Biochemist: The target is an arachnid adenylate kinase isoenzyme 6 homolog: MARRGLPNILITGTPGTGKSTLASVVARRSGLDWLNVGQVAKKNDLFDGYDKKYDCAVLDEEELVDELDDKLSQPSGGNLGDYHGCDFFPKRWFDVVFVLRTDNASLYDRLRARGYTGKKLEENVQCEIFQTILDEARESNGNAKVS

The starting design is a 67-residue minibinder: MSARRRVDIDVELGPNGGSLEIYVDDRLVARARVYRGRDPRVVEADLSGDAESREAIAALIERVARR

The two are predicted to dock like this:
């Protein structure tokens, strides 16, 4: 019945919800292998272009998937990933996806403390208000096959 | 025997999934919601602000990691 020896688990959510803090604690206690997806993307320079409107590098999603596929497809499993997105990940990678939520005031304060300002700050708070990451996780990981 | 904090997890099933409320000594410290879907399973976890909430959700994730 089990797909893997140990499950692959994803922790996702809007930036500022505490994903990496939670992931580091869980990995240390459980022995799951912490996979900080943002750091993988940065370390391997998996970006293609720059978005001037949001002042950020544009992730090359196909390259990121190619970079991680061998590790997340291993039958041993036991990976604990964290990333603020999930809709482009192959469904077969993870057994359970945790979407972290937090209240708007806490999110705002944490993002300000990280240096988010202007449009980027407003968009991320609105993302959480409208449950965007939760909706994406439910659609990408639990939707019926269409098209 | 030393006293131990009591941790209770209340589970409520509904048409679109289930919910969990995690209590320590009758005090609600965390909520999670399990959504019905195929594979993988999606769990929404509310980290509303303190270390106790984070610990409760960490314990939930660790339980999921142990099959």
């Amino acid at each position: 019945m089990a797909r893997r020896g140990l499950p692959n688990i994803l922790i996702t959510g809007t930036p500022g919800t505490g994903k990496s803090t939670l992931a580091s604690v869980v990995a240390r206690r459980s022995g799951l292998d912490w996979l900080n997806v943002g750091q993988v993307a940065k370390k391997n320079d998996l970006f293609d272009g720059y978005d001037k409107k949001y002042d950020c590098a544009v992730l090359d999603e196909e390259e990121l998937v190619d970079e991680l596929d061998d590790k997340l497809s291993q039958p041993s499993g036991g990976n604990l990933g964290d990333y603020h997105g999930c809709d482009f990940f192959p469904k077969r990678w993870f057994d359970v996806v945790f979407v972290l939520r937090t209240d708007n005031a806490s999110l705002y304060d944490r993002l300000r403390a990280r240096g988010y300002t202007g449009k980027k700050l407003e968009e991320n708070v609105q993302c959480e208000i409208f449950q965007t990451i939760l909706d994406e996780a439910r659609e990408s990981n639990g939707n019926a096959k269409v098209s | 025997m030393s006293a131990r904090r009591r941790v209770d997890i209340d589970v409520e099933l509904g048409p679109n999934g289930g919910s969990l409320e995690i209590y320590v000594d009758d005090r609600l410290v965390a909520r999670a919601r399990v959504y019905r879907g195929r594979d993988p399973r999606v769990v929404e976890a509310d980290l509303s602000g303190d270390a106790e909430s984070r610990e409760a959700i960490a314990a939930l994730i660790e339980r999921v990691a142990r099959r």

Where do they meet?

Structural biologist: The binder's fourth strand pairs with the target's strand at Val97, Val99 and Arg101, while its helix covers a hydrophobic patch around target Leu22, Val26 and Phe98. These structures and outcomes are computed, not measured, so experiments could disagree.

Biochemist: The first step is G37L, at a binder loop glycine with no steady target contact. Should I prioritize it?

Structural biologist: No, predicted binding falls sharply. Leucine finds no steady partner either, and binder Val42 loses target Ala137. Perhaps this loop needs glycine's flexibility.

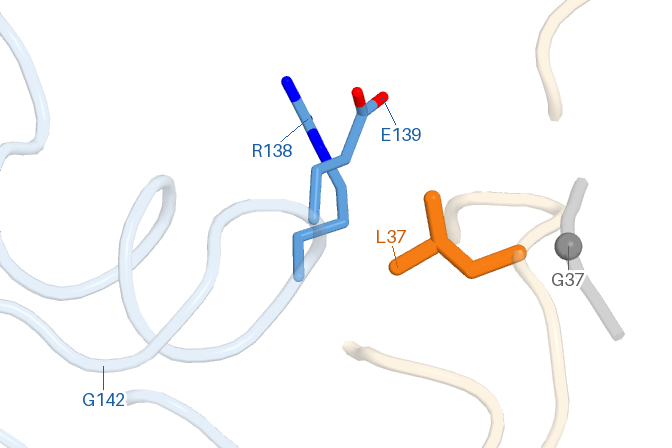
G37L near target Arg138, Glu139 and Gly142, with the old side chain gray, the new orange and target residues blue. Each close-up shows one of several predicted models, with close polar atoms joined by dashes; the text goes by what most predictions agree on, which may be fewer bonds.

Biochemist: Binder loop residue Pro40 rests against target Lys91, Phe94, Asp95 and Val97. Would P40A make the complex more or less stable?

Structural biologist: More stable in the model, making this the best design so far. Alanine keeps Asp95, and backbone hydrogen bonds form from binder residues 36, 38 and 40 to target residues 141 to 143. Removing proline's ring probably lets the loop settle there.

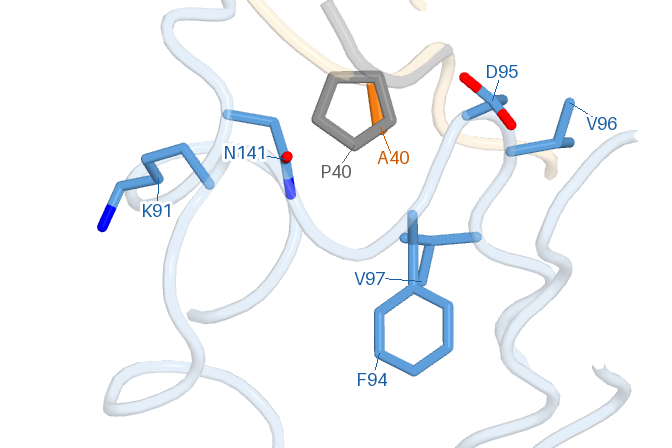
P40A with target Lys91, Phe94, Asp95, Val97 and Asn141.

Biochemist: Binder Tyr35, on the third strand, lies against target Arg138 and Asn143; helical Arg54 grazes target Leu22. How does Y35N with R54M stack up?

Structural biologist: Far behind in predicted binding, with no reliable docking arrangement. Losing the aromatic ring may matter, but the swaps can't be separated.

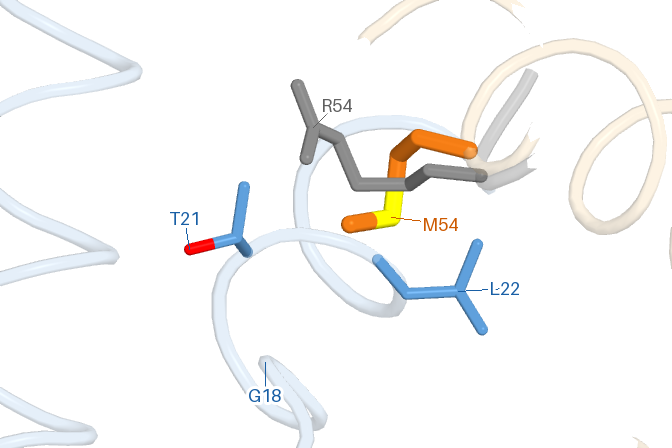
R54M near target Gly18, Thr21 and Leu22.

Biochemist: Glu55, on the binder's helix, forms a salt bridge with target Arg29. Is E55Q favourable?

Structural biologist: It's predicted to be neutral, so glutamate stays. Glutamine hydrogen-bonds to Arg29, which apparently suffices.

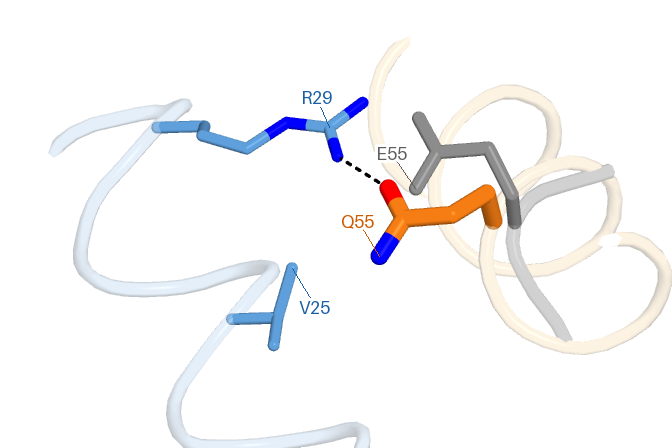
E55Q with target Val25 and Arg29.

Biochemist: Binder Leu47, in the loop after the fourth strand, touches target Leu100 and makes backbone hydrogen bonds to Arg101 and Thr102. What's the verdict on L47A?

Structural biologist: No real change in computed binding, so it isn't kept. Alanine retains only the Arg101 bond, while binder Ser48 meets target Thr102. Leucine's bulk seems dispensable.

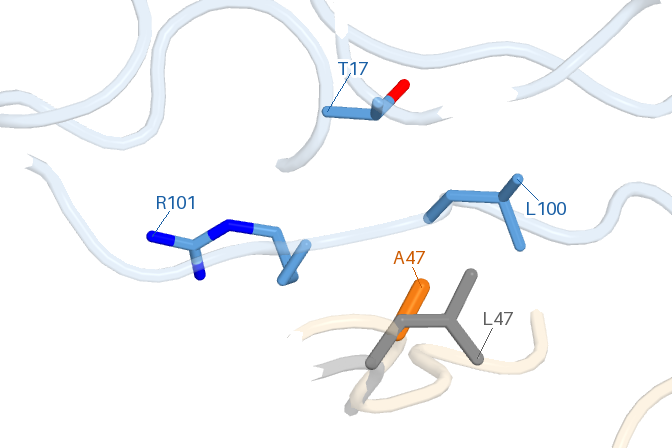
L47A near target Thr17, Leu100 and Arg101.

Biochemist: Binder loop residue Asp39 touches target Lys91 and Asn141, and Arg41 pairs with target Asp95 and Val97. Is binding better after D39V with R41D?

Structural biologist: It's unchanged in the prediction, and neither is kept. Both positions retain their contacts, probably because their hydrogen bonds use the backbone.

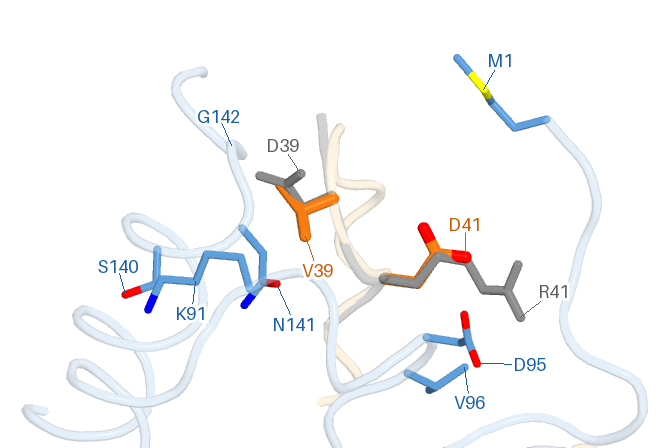
D39V and R41D near target Lys91, Asp95, Val96 and Asn141.

Biochemist: Glu62, on the binder's helix, leans on target Arg29 and salt-bridges it. Should I prioritize E62L?

Structural biologist: No, modelled binding falls. Leucine touches target Val26, Arg29 and Ser30, but that apparently can't replace the charge pairing. Binder Ile61 also loses target Ile11.

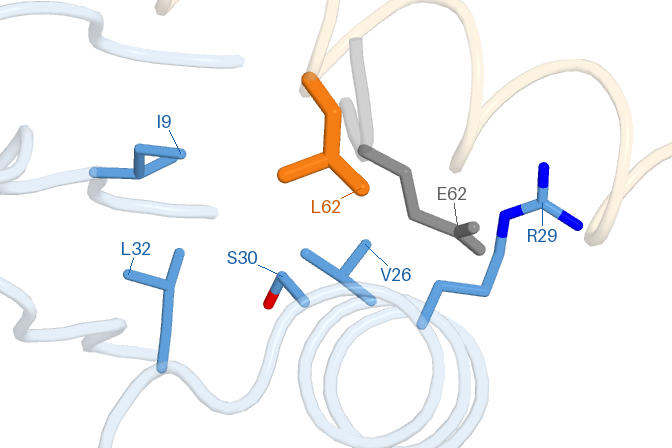
E62L with target Val26, Arg29 and Ser30.

Biochemist: Back to binder Leu47, against target Leu100. Would L47I make the complex more or less stable?

Structural biologist: About equally stable in the model, so leucine stays. Isoleucine touches target Thr17 and Leu100 but drops the Thr102 bond. Hydrophobic packing here seems to matter little.

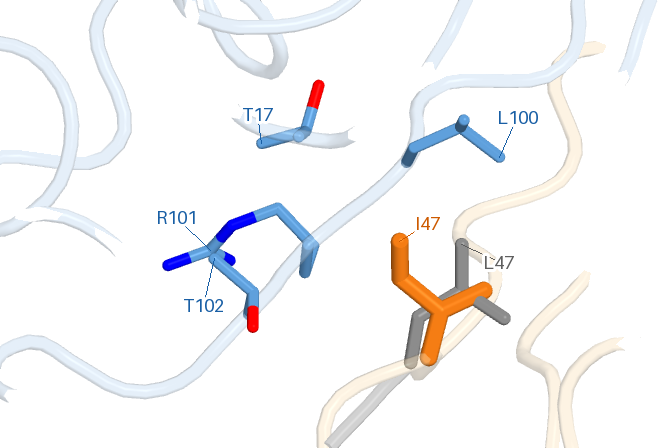
L47I with target Thr17, Leu100, Arg101 and Thr102.

Biochemist: With Ala40 in place, binder Gly37 brushes target Asn141, Gly142 and Asn143. How does G37L compare now?

Structural biologist: Roughly level in predicted binding, and not adopted. Leucine reaches target Arg138 and Asn141, but binder Arg36 and Arg38 lose their bonds to target Asn143 and Gly142. Gains and losses may cancel.

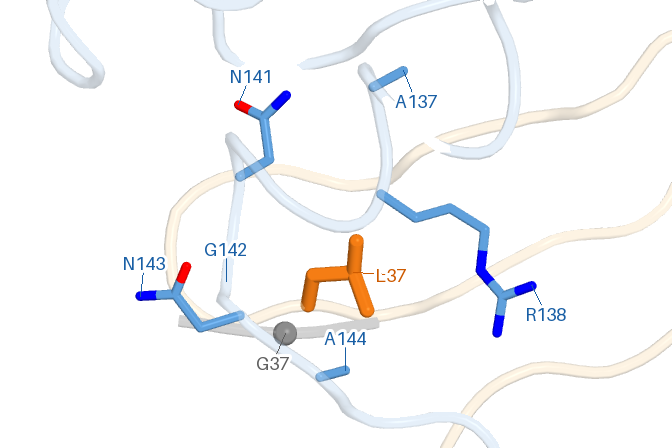
G37L near target Arg138, Asn141, Gly142 and Asn143.

Biochemist: Ile61, on the binder's helix, nestles among target Ile9, Ile11, Leu22, Val26 and Phe98. Is I61L favourable?

Structural biologist: No, it's predicted to be unfavourable. Leucine keeps the others but misses Ile11. The pocket seems to select for shape as well as hydrophobicity.

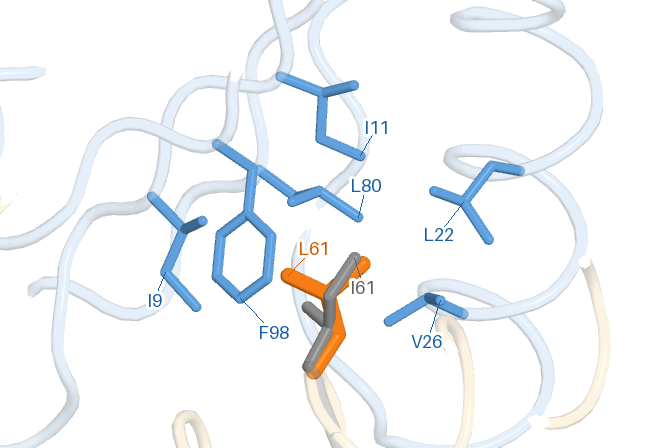
I61L among target Ile9, Ile11, Leu22, Val26 and Phe98.

Biochemist: Binder Leu47 still sits by target Leu100, Arg101 and Thr102. What's the verdict on L47H?

Structural biologist: Stronger predicted binding, giving a new best design so far. Histidine keeps both backbone bonds, though not the Leu100 packing. Binder Ser48 bonds to target Arg110, and binder Arg54 and Ile57 settle on target Leu22. The benefit may come from repositioning these neighbours.

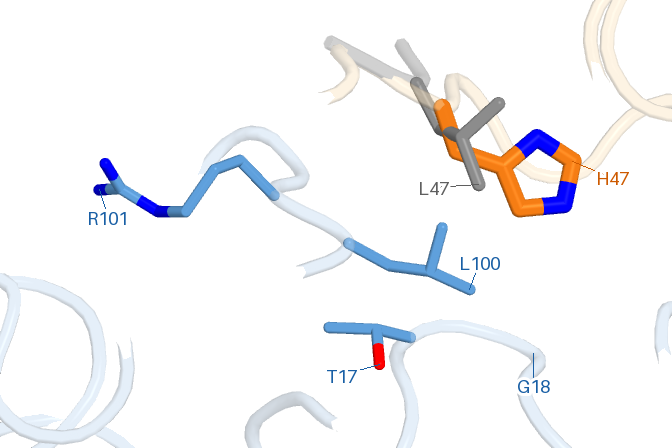
L47H near target Thr17, Gly18, Leu100 and Arg101.

Biochemist: Binder Arg38's loop backbone bonds to target Asn141 and Gly142, and Val42, on the fourth strand, touches target Ala137 and Arg138. Is binding better after R38A with V42E?

Structural biologist: It's predicted to be far worse, and the model can't place the binder with confidence. Burying glutamate's charge could be costly, though either swap might be responsible.

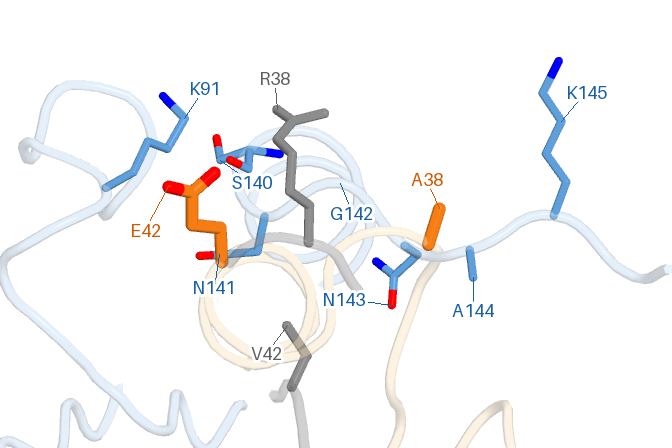
V42E and R38A, laid onto the earlier pose, near target Ser140, Asn141 and Gly142.

Biochemist: With His47 present, binder Gly37 still skims target residues 141 to 143. Should I prioritize G37L here?

Structural biologist: No, computed binding falls. Leucine again reaches target Arg138 and Asn141, but binder Ala40 loses target Asp95 and its Asn141 bond. Leucine seems to disturb its neighbours, at a cost that depends on the surrounding sequence.

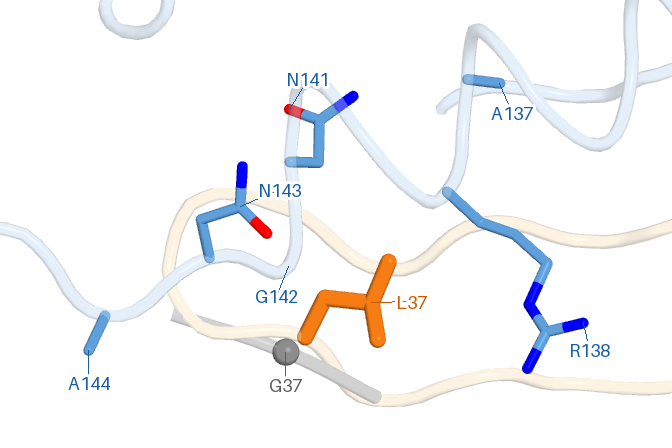
G37L beside target Ala137, Arg138, Asn141 and Asn143.

Biochemist: Binder Tyr35 rests on target Arg138, and helical Leu60 on target Phe98. Would Y35H with L60F make the complex more or less stable?

Structural biologist: Much less stable in the model. Histidine only grazes Arg138. Phenylalanine keeps Phe98, but binder Ile61 loses target Ile9 and Ile11. A smaller ring at 35, crowding at 60, or both could explain it.

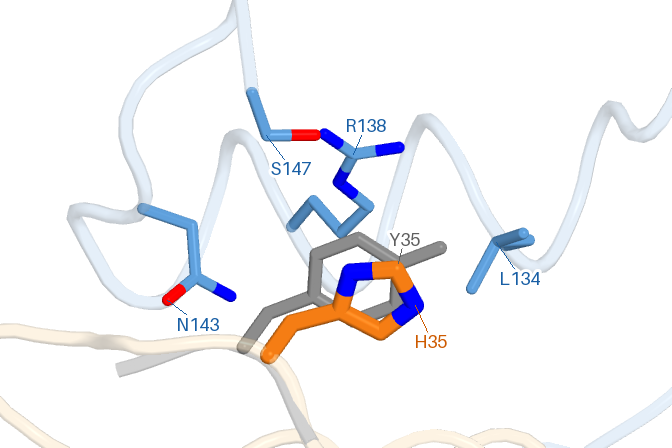
Y35H near target Leu134, Arg138 and Asn143.

Biochemist: Binder Arg36, on the third strand, lightly touches target Asn143 and Ala144; Ala40 meets target Asp95 and Asn141. How does R36Q with A40E stack up?

Structural biologist: Far behind in predicted binding. Glutamine has no steady partner, and although glutamate keeps alanine's contacts, the binder shifts and its Arg38 and Asp39 lose their bonds to target Asn141. Repulsion from Asp95 is plausible, but neither swap is isolated.

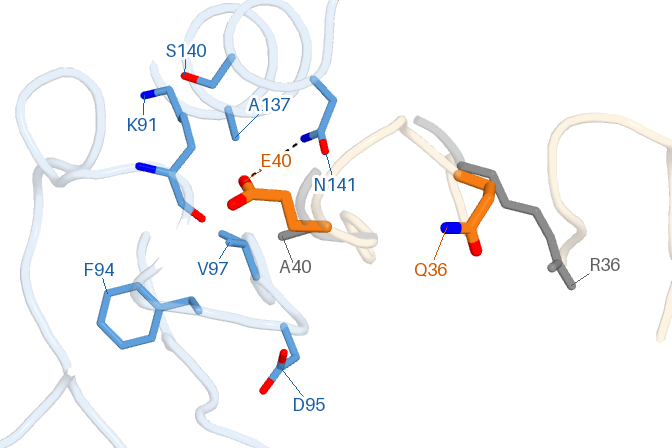
A40E and R36Q near target Lys91, Asp95 and Asn141.

Biochemist: Binder Arg36 has that same light contact, and Arg41 pairs with target Asp95 and Val97. Is R36Y with R41L favourable?

Structural biologist: Yes, in the prediction, and this becomes the best design so far. Tyr36 makes a backbone hydrogen bond to target Asn143, while Leu41 keeps the pairing and adds hydrophobic contact with target Val96. Either could outweigh binder Ala40's lost bond to target Asn141.

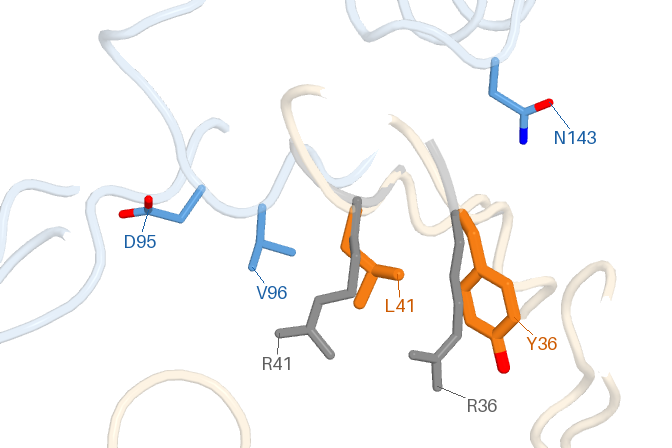
R41L and R36Y with target Asp95, Val96 and Asn143.

Biochemist: Binder Gly37 skirts target residues 141 to 143, and Ala40 touches target Asp95 and Asn141. What's the verdict on G37L with A40L?

Structural biologist: Much weaker predicted binding. The binder shifts, with Leu37 against target Leu111 and Tyr116, and Leu40 against target Phe94, Asp95 and Val97. Binder Tyr35, Tyr36 and Arg38 lose their earlier partners. Together, the leucines may be too bulky for the original fit.

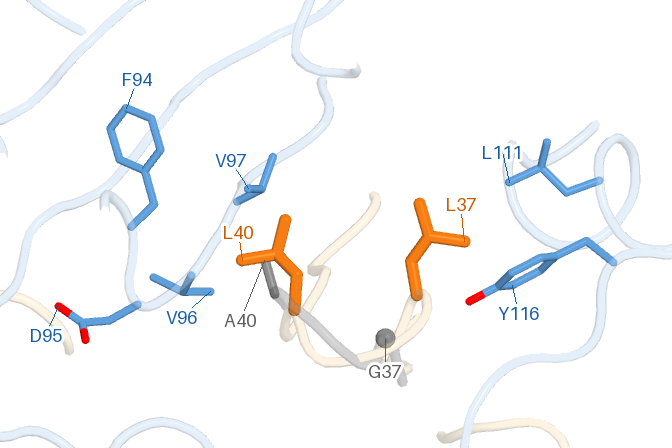
A40L and G37L, with the old binder laid onto the new pose, near target Phe94, Asp95, Leu111 and Tyr116.

Biochemist: Which design is best overall?

Structural biologist: The one carrying P40A, L47H, R36Y and R41L, with a confidently modelled interface and far better predicted binding than the start: MSARRRVDIDVELGPNGGSLEIYVDDRLVARARVYYGRDALVVEADHSGDAESREAIAALIERVARR

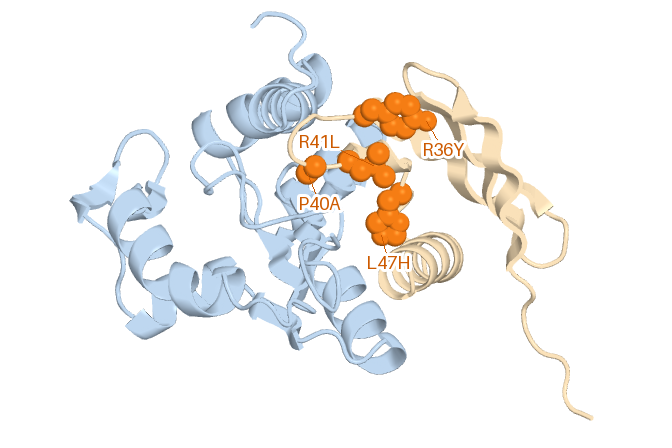
The final complex, with the target pale blue, the binder pale orange and changed side chains as orange spheres.

Biochemist: What does this target want from a binder?

Structural biologist: The predictions favor a strand whose backbone, at binder positions 41, 43 and 45, pairs with target Asp95, Val97, Val99 and Arg101. Beside it, they favor a hydrophobic helix face, with isoleucine at 61 filling the pocket by target Ile11 and Phe98. Target Arg29 suits glutamate at binder 62, while 55 tolerates glutamine.

Along target residues 141 to 143, they favor a compact binder loop with Gly37 and Ala40. Histidine is preferred at binder 47, and Tyr36 with Leu41 as a pair. Keeping binder Tyr35, Val42 and Leu60 looks prudent, though they change only in paired swaps. On the same paired evidence, avoid bulk at 40 and acidic residues at 40 or 42. Leucine at 37, 61 or 62 brings no predicted gain and usually costs binding.